Researcher: The target is a VRR-NUC domain-containing protein, possibly just one domain of it. Its site combines an exposed stretch of backbone, hydrophobic loop residues and one face of a helix.

Target sequence: MKLTLQHCMDRTHELGIPVYGDMKWRGKCKVEDADLASFFAWARRNYPQYEMLIFHPENEMPTNGGASFAYHTKSKNKGRLDGLADVICLPVKLGCPAFVMELKRLDFGKSCAGQKRQQAYMRQLMCLKSQIEHGAFACVCLGLDNAKQAFTEYVEKYG

Starting minibinder, 68 residues: MVITIGKNRLFELYVDEEGRLRVRLRPAARRRLSREQREALRRFAETLNVGENREVFRRAARRARRRS

Structure prediction before any mutation:
């Protein structure tokens, strides 16, 4: 079946996965990697108790910003494991949920442009749904400000 | 251990030869994480070994063995 952007948005709602942001908003916005880096810097500065518990699961060494295109192309060609969330934060105690966040651009249409990204997104949704079923605070966040809001809510509730 | 998925100073997430996502604690983890946090990490990793993700990990493990 051919996927569409609308199908991705509809499926997110159907699965009951929380979204921070407006999936229909379109416009100029930062790329995901820029927002991800800013999110980690902000989280570690504002919540130092989570500095050792919050991480980005990825298979490659982070660049220091100079080789983003080559890094993205290489990761894409390796068949990235799209089931893993962009941000994971472990709970501070065993009875509290983990924080699991998929970070997309503020313009969701740019994050899920085309069949391959839409297919990967559908797999990410199944992982997020499984995480919710196992008790995680799991969500999709569109852009940096929405990611900050989601993590702030998590820390206020369980921190 | 076949493919490293992610790591930090405390732990490494990897896919083993059987295609399971595993966690390995680095030496600093015993000093920096409580027993409860280490258990939470292991339990979290188990929640990733279901459904479509399981098959993705299995394919990745098979491809890595072919290259070695």
């Amino acid at each position: 079946m051919k996927l569409t952007l609308q199908h991705c948005m509809d499926r997110t709602h159907e699965l009951g996965i929380p979204v921070y942001g407006d999936m229909k908003w379109r416009g100029k916005c930062k790329v995901e990697d820029a927002d991800l880096a800013s999110f980690f810097a902000w989280a570690r500065r504002n919540y130092p108790q989570y500095e050792m518990l919050i991480f980005h699961p990825e298979n490659e060494m982070p660049t220091n910003g100079g080789a983003s295109f080559a890094y993205h192309t290489k990761s894409k060609n390796k068949g990235r494991l799209d089931g893993l969330a962009d941000v994971i934060c472990l709970p501070v105690k065993l009875g509290c949920p983990a924080f699991v966040m998929e970070l997309k651009r503020l313009d969701f249409g740019k994050s899920c442009a085309g069949q391959k990204r839409q297919q990967a997104y559908m797999r990410q949704l199944m992982c997020l749904k499984s995480q919710i079923e196992h008790g995680a605070f799991a969500c999709v966040c569109l852009g940096l400000d929405n990611a900050k809001q989601a993590f702030t809510e998590y820390v206020e509730k369980y921190g | 251990m076949v493919i490293t998925i992610g790591k930090n100073r405390l732990f490494e997430l990897y896919v083993d030869e059987e295609g399971r996502l595993r966690v390995r604690l680095r030496p600093a983890a015993r000093r920096r994480l409580s027993r409860e946090q280490r258990e939470a990490l292991r339990r979290f990793a188990e929640t990733l070994n279901v459904g479509e993700n399981r098959e993705v990990f299995r394919r990745a493990a098979r491809r890595a063995r072919r290259r070695s």

Modeller: The binder's first strand pairs with target Glu58, its second helix lies over target Leu90 to Leu94, and its third reaches target Leu81 and Cys127. All structures and binding effects here are predicted, not measured.

Researcher: Could Leu21Met + Glu52Tyr cost the binder some of its grip?

Modeller: No, the predicted grip stays about as before. Position 21 makes no steady contact either way. Unlike the glutamate, Tyr52 rests against target Arg123, Met126 and Cys127, but binder Phe44 loses target Val100. Neither swap is kept.

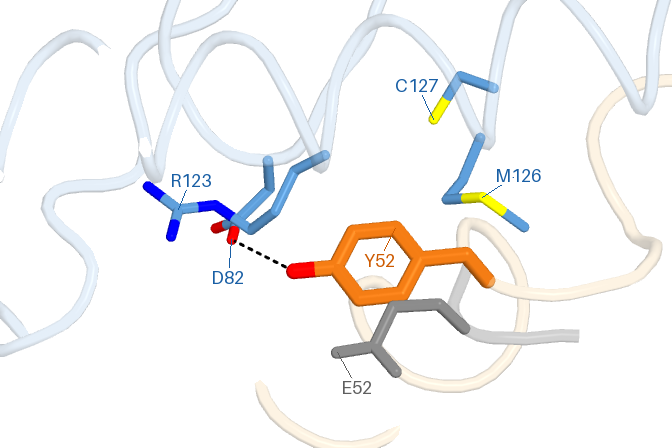
Glu52Tyr beside target Asp82, Arg123, Met126 and Cys127, with the old side chain gray, the new one orange and target residues blue. Throughout, dashed lines are the polar contacts of just the one model drawn; only those that persist from model to model count as bonds in the text.

Researcher: Say the binder has Glu36Pro + Asn53Asp. Gain, loss, or no real change?

Modeller: No real change is predicted, so the starting design stays. Pro36 only grazes target Leu94, which the glutamate lay against, while Asp53 meets target Cys127 as the similarly shaped asparagine did.

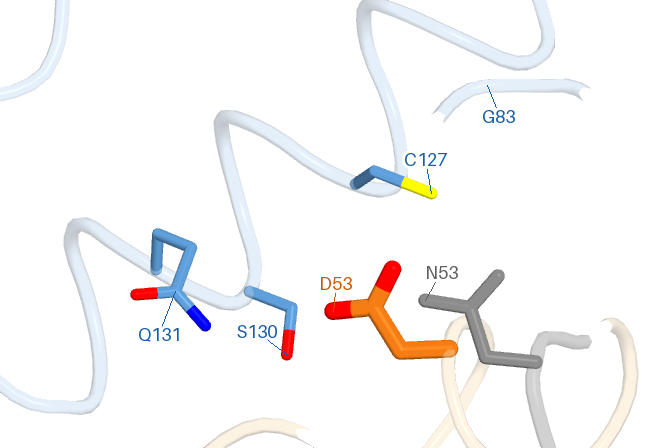
Asn53Asp with target Gly83, Cys127, Ser130 and Gln131.

Researcher: Suppose Gly6Glu is present. Is this a poorer binder?

Modeller: No, a far better one in the model, and now the best design so far. The glycine in the first strand hardly reached target Glu58. Glu6 leans on target Phe55, despite the nearby negative charge of Glu58. Binder Ile3 gains target Asn59, and binder Asn53 hydrogen-bonds to the backbone of target Cys127. Replacing a flexible glycine may steady the strand.

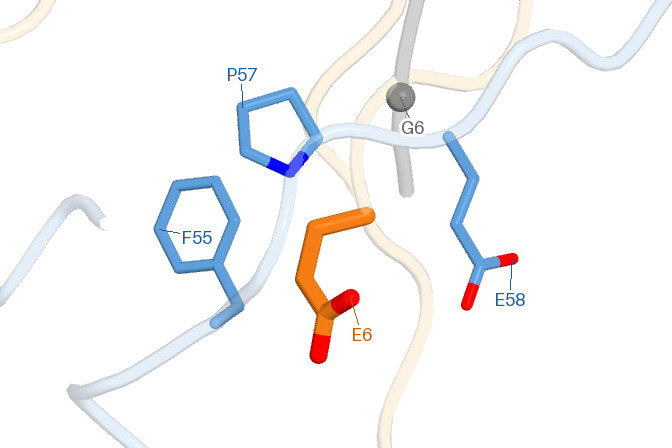
Gly6Glu with target Phe55, Pro57 and Glu58.

Researcher: Would Phe11Tyr + Leu41Ile + Arg67Ala compromise the hold?

Modeller: Unlikely; the hold is predicted to tighten, and all three carry forward. Tyr11, in the second strand, keeps target Leu90 and adds packing and a hydrogen bond to the backbone of target Met52. Ile41 retains target Leu90, and Ala67 removes a positive charge near target Arg80. The added bond and reduced repulsion could both help, but neither is isolated.

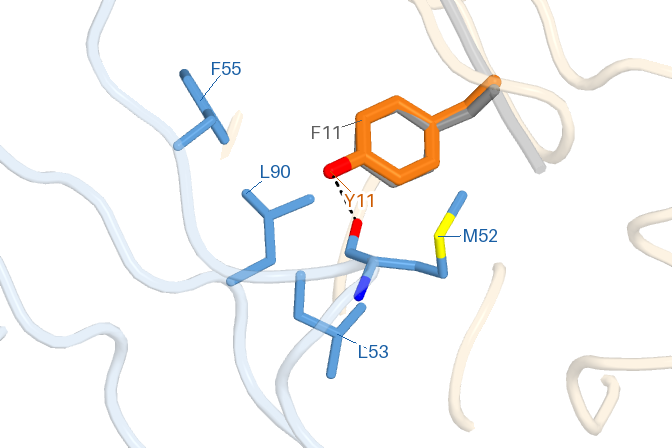
Phe11Tyr with target Met52, Leu53, Phe55 and Leu90.

Researcher: Is the Glu6Pro + Ala67Phe mutant expected to keep, gain or lose binding?

Modeller: It is expected to lose heavily, and has no reliable pose. Previously Glu6 touched target Phe55 and Ala67 skimmed target Arg80. Proline lacks a backbone NH and could distort the strand, though the bulky phenylalanine may also contribute.

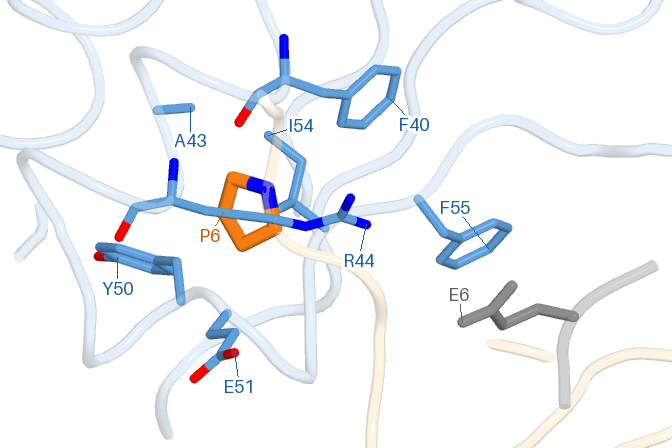
Glu6Pro laid onto the earlier design's pose, with target Phe40, Ala43, Arg44, Tyr50, Glu51, Ile54 and Phe55.

Researcher: Could Ile5Lys + Glu39Leu loosen the grip?

Modeller: Yes, the predicted grip loosens sharply. Ile5 lay against target Pro57 and Leu81 and paired its backbone with target Glu58. Lys5 merely touches Glu58, and the pairing passes to binder Ile3. Position 39 keeps target Leu94, so I suspect the lysine, whose charge ill suits a hydrophobic spot.

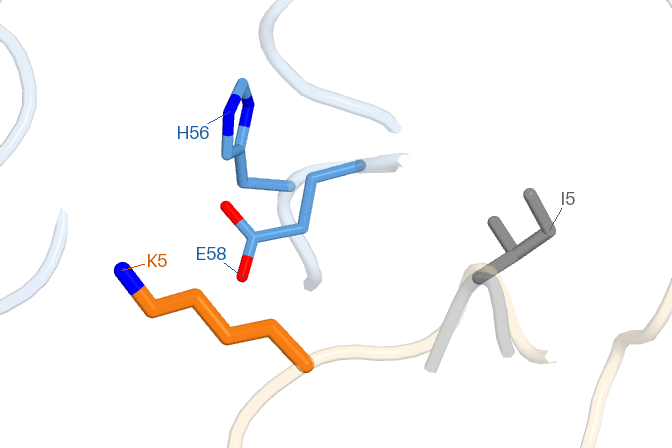
Ile5Lys with target His56 and Glu58, the old binder laid onto the new pose.

Researcher: Say we put in Tyr11Phe + Gln37Glu + Phe44Leu. Gain, loss, or neither?

Modeller: A large predicted loss. Phe11 gives up target Met52, and Glu37 loses the glutamine's hydrogen bond to the backbone of target Val92. In the second helix, Phe44 spanned target Ile88, Leu90, Pro91, Ala98 and Val100; the smaller leucine reaches only Leu90. Any of these could matter.

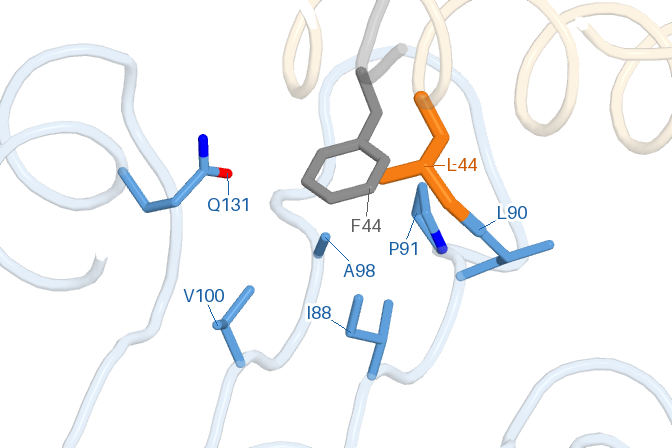
Phe44Leu with target Ile88, Leu90, Pro91, Ala98, Val100 and Gln131.

Researcher: Suppose the binder carries Arg9Tyr + Glu36Asp. Does it become poorer?

Modeller: No, it is predicted to be better, and becomes the best design so far. Loop position 9 touches target Met52 either way. Glu36 had only slight contact with target Leu94, whereas the shorter Asp36 hydrogen-bonds to its backbone and nestles against it and target Lys93. Binder Arg59 also gains a bond to the backbone of target Asp82.

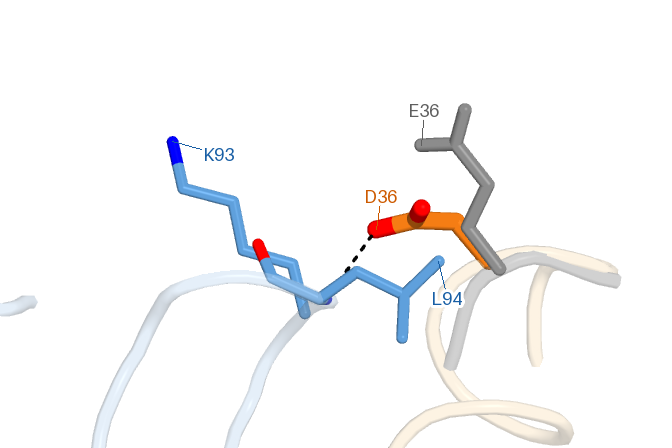
Glu36Asp with target Lys93 and Leu94.

Researcher: Would Thr47Ser compromise the hold?

Modeller: Yes, severely, the model suggests. Ser47, in the second helix, keeps target His134 and its own backbone bond to target Gln131, but loses the other hydrogen bond to Gln131. Binder Asn53 and Arg59 lose their bonds to the target backbone too. Threonine's methyl group may help seat this region.

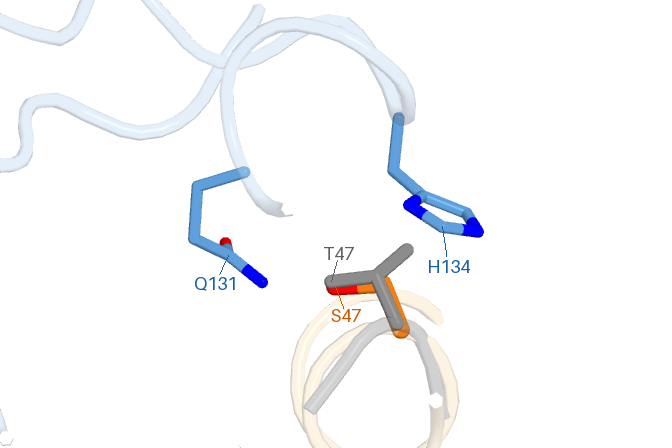
Thr47Ser with target Gln131 and His134.

Researcher: Should Ile41Tyr + Ala60Leu keep, gain or lose binding?

Modeller: A large loss is expected. Tyr41 adds target Leu53 to Leu90, and Leu60 presses on target Asn59 and Leu81, which alanine only brushed. Yet binder Gln37, Phe57 and Arg63 lose contacts, as if the added bulk props the surfaces apart.

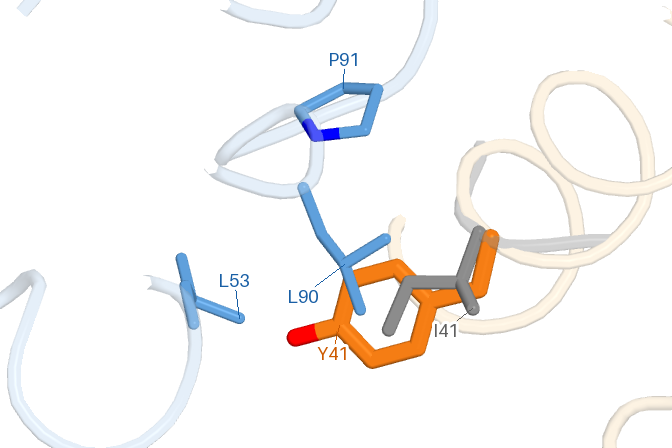
Ile41Tyr with target Leu53, Leu90 and Pro91.

Researcher: Could Tyr9Arg + Leu13Ile + Thr47Ser cost some grip?

Modeller: Yes, a great deal in the prediction. Arg9 largely withdraws from target Met52, while Ile13 keeps target Phe55 and adds target Leu90. Ser47 again drops a bond to target Gln131, and may alone account for the result.

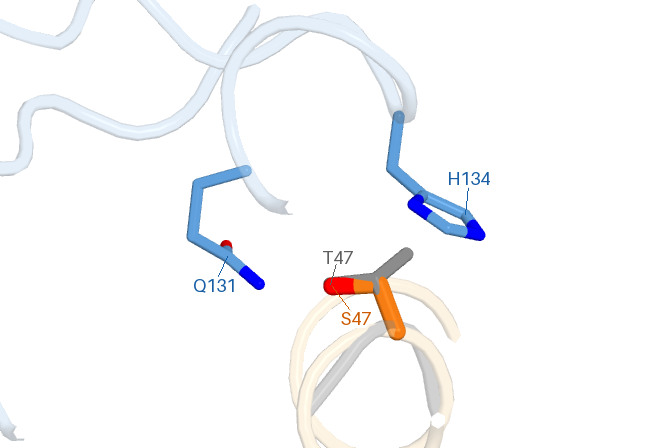
Thr47Ser in the triple mutant, with target Gln131 and His134.

Researcher: Say the swap is Gly51Met. Gain, loss, or no real change?

Modeller: A large computed loss, though neither residue steadily touches the target. Nearby, binder Leu48 loses target Gln131, and binder Glu52 loses target Met126 and Cys127. The loop may need a backbone shape that glycine adopts more easily.

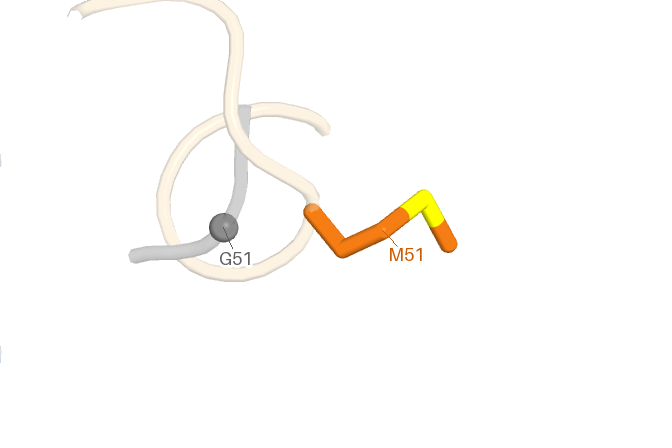
Gly51Met, with no target residue close enough to be drawn.

Researcher: Suppose Ile3Val + Tyr9Arg + Arg32Glu are present. Is the binder poorer?

Modeller: No, it is modelled as about equally good, and the best design so far stays. Val3 keeps target Asn59, position 32 in the first helix has no steady contact either way, and Arg9 again only skims target Met52. That hints that Asp36 mattered more than Tyr9 in their joint gain.

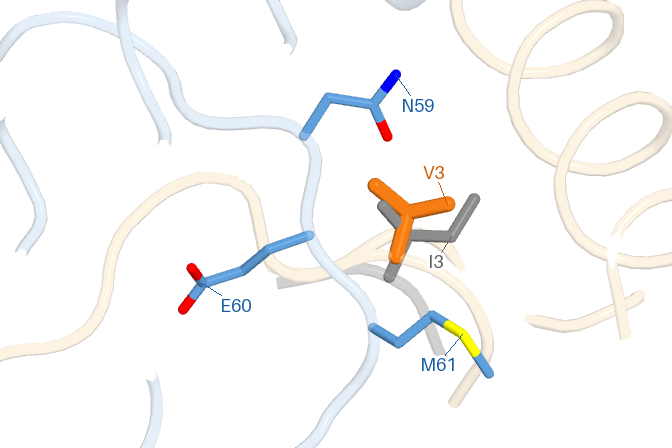
Ile3Val with target Asn59, Glu60 and Met61.

Researcher: Would Ile3Val + Thr47Ser + Arg54Leu compromise the hold?

Modeller: Yes, the predicted hold is far weaker. Val3 still meets target Asn59, and position 54 has no steady partner before or after. Ser47 loses both a bond to target Gln131 and its packing with target His134, making it the likeliest cause.

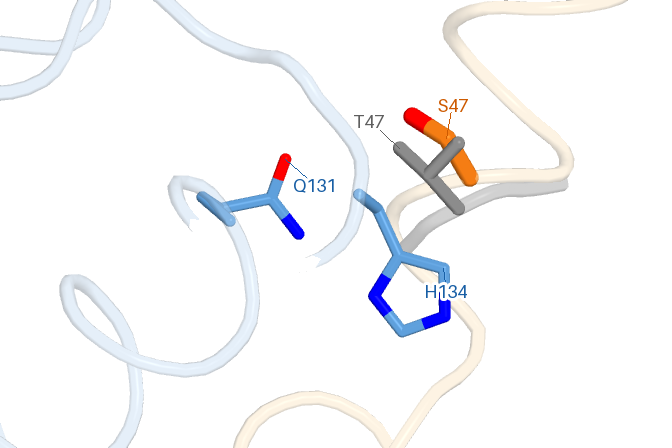
Thr47Ser in this mutant, with target Gln131 and His134.

Researcher: Is Thr47Ser + Val50Gly expected to keep, gain or lose binding?

Modeller: To lose, by a wide margin. Gly50 gives up valine's faint loop contacts with target Ser130 and His134. Here Ser47 keeps its bonds to target Gln131, so a missing bond there cannot be the whole explanation. Every Ser47 mutant does lose the bond from binder Asn53 to target Cys127, suggesting that threonine positions the neighbouring helix.

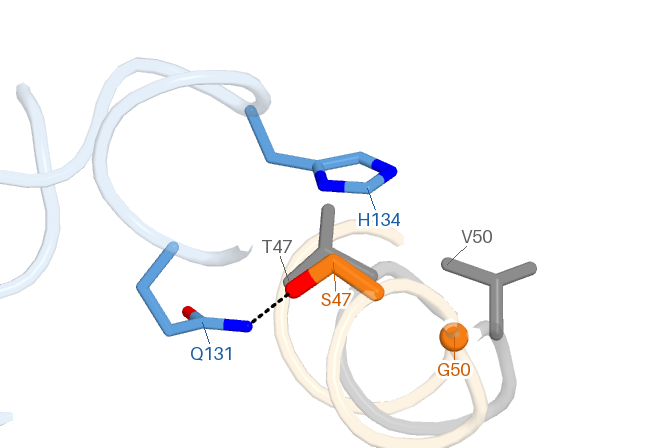
Thr47Ser + Val50Gly with target Gln131 and His134.

Researcher: Could Asn8Gly cost the binder some grip?

Modeller: Yes, the modelled grip loosens greatly. Asn8, in the first strand, lay against target Met52 and hydrogen-bonded to its backbone. Glycine does neither, and binder Tyr11 also loses its packing there, so the asparagine probably organizes this corner.

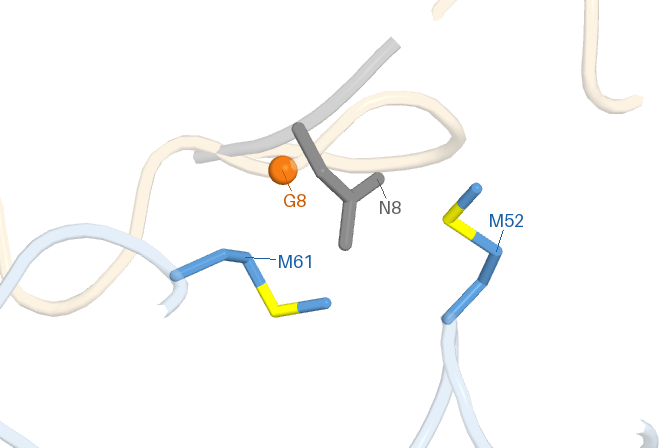
Asn8Gly with target Met52 and Met61.

Researcher: Say we introduce Leu10Tyr + Leu13Phe + Phe44Tyr. Gain, loss, or neither?

Modeller: A large predicted loss, with no trustworthy pose. Leu10 touched target Met52, Leu13 touched target Phe55, and Phe44 filled the hydrophobic patch around target Val100. Larger rings or a buried hydroxyl might not fit, but their effects cannot be separated.

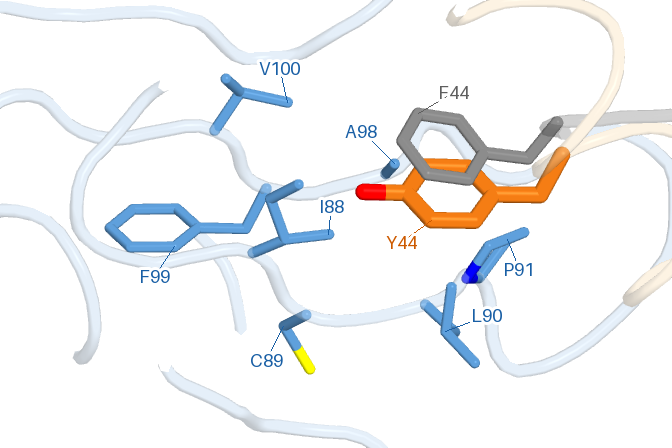
Phe44Tyr laid onto the earlier design's pose, with target Ile88, Cys89, Leu90, Pro91, Ala98, Phe99 and Val100.

Researcher: Suppose the binder has Leu13Lys + Arg63Ile + Ala64Gln. Is it poorer?

Modeller: Yes, far poorer in the prediction, and its placement is uncertain. Lys13 puts a charge where leucine met target Phe55. In the third helix, Ile63 cannot make arginine's hydrogen bond to the backbone of target Arg80, and Gln64 is bulkier than the alanine beside target Met61. Each is a plausible cause.

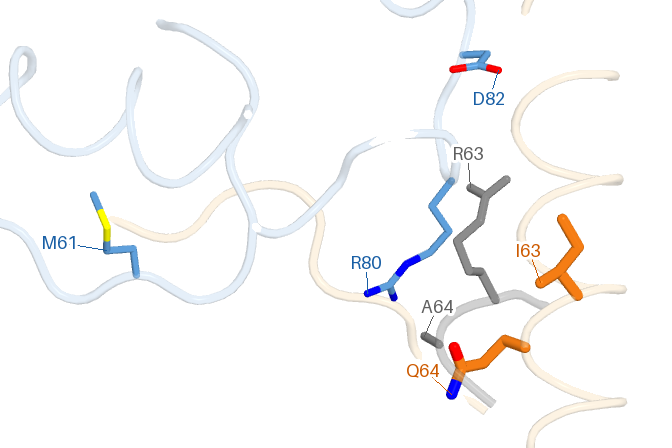
Arg63Ile + Ala64Gln with target Met61, Arg80 and Asp82.

Researcher: Which design is best overall?

Modeller: The one carrying Gly6Glu + Arg9Tyr + Phe11Tyr + Glu36Asp + Leu41Ile + Arg67Ala. It is predicted to bind far better than the start, with a confidently modelled interface.

Final sequence: MVITIEKNYLYELYVDEEGRLRVRLRPAARRRLSRDQREAIRRFAETLNVGENREVFRRAARRARRAS

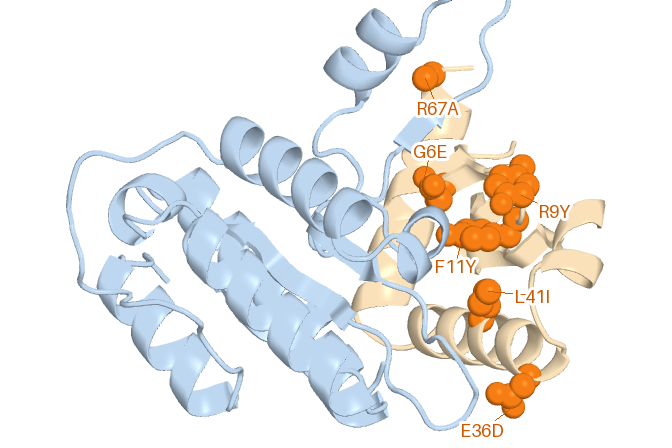
The final complex, with the target pale blue, the binder pale orange and side chains that differ from the start as orange spheres.

Researcher: What does this target want from a binder?

Modeller: The predictions favor a strand paired with target Glu58 and Glu60, with hydrophobic Ile5 and with Glu6 rather than glycine. They favor hydrogen-bonding side chains aimed at the target backbone: binder Asn8 and Tyr11 at Met52, and binder Asp36 at Leu94. Binder Leu13 and Phe44 cover hydrophobic patches, Thr47 meets target Gln131 and His134, and Gly51 seems to shape the adjoining loop.

The clearest swaps to avoid are Asn8Gly, Thr47Ser and Gly51Met, each predicted to be costly alone. Combined swaps also argue, less firmly, against proline at binder position 6, lysine at 5 or 13, replacing Phe44, and extra bulk at 41 and 60.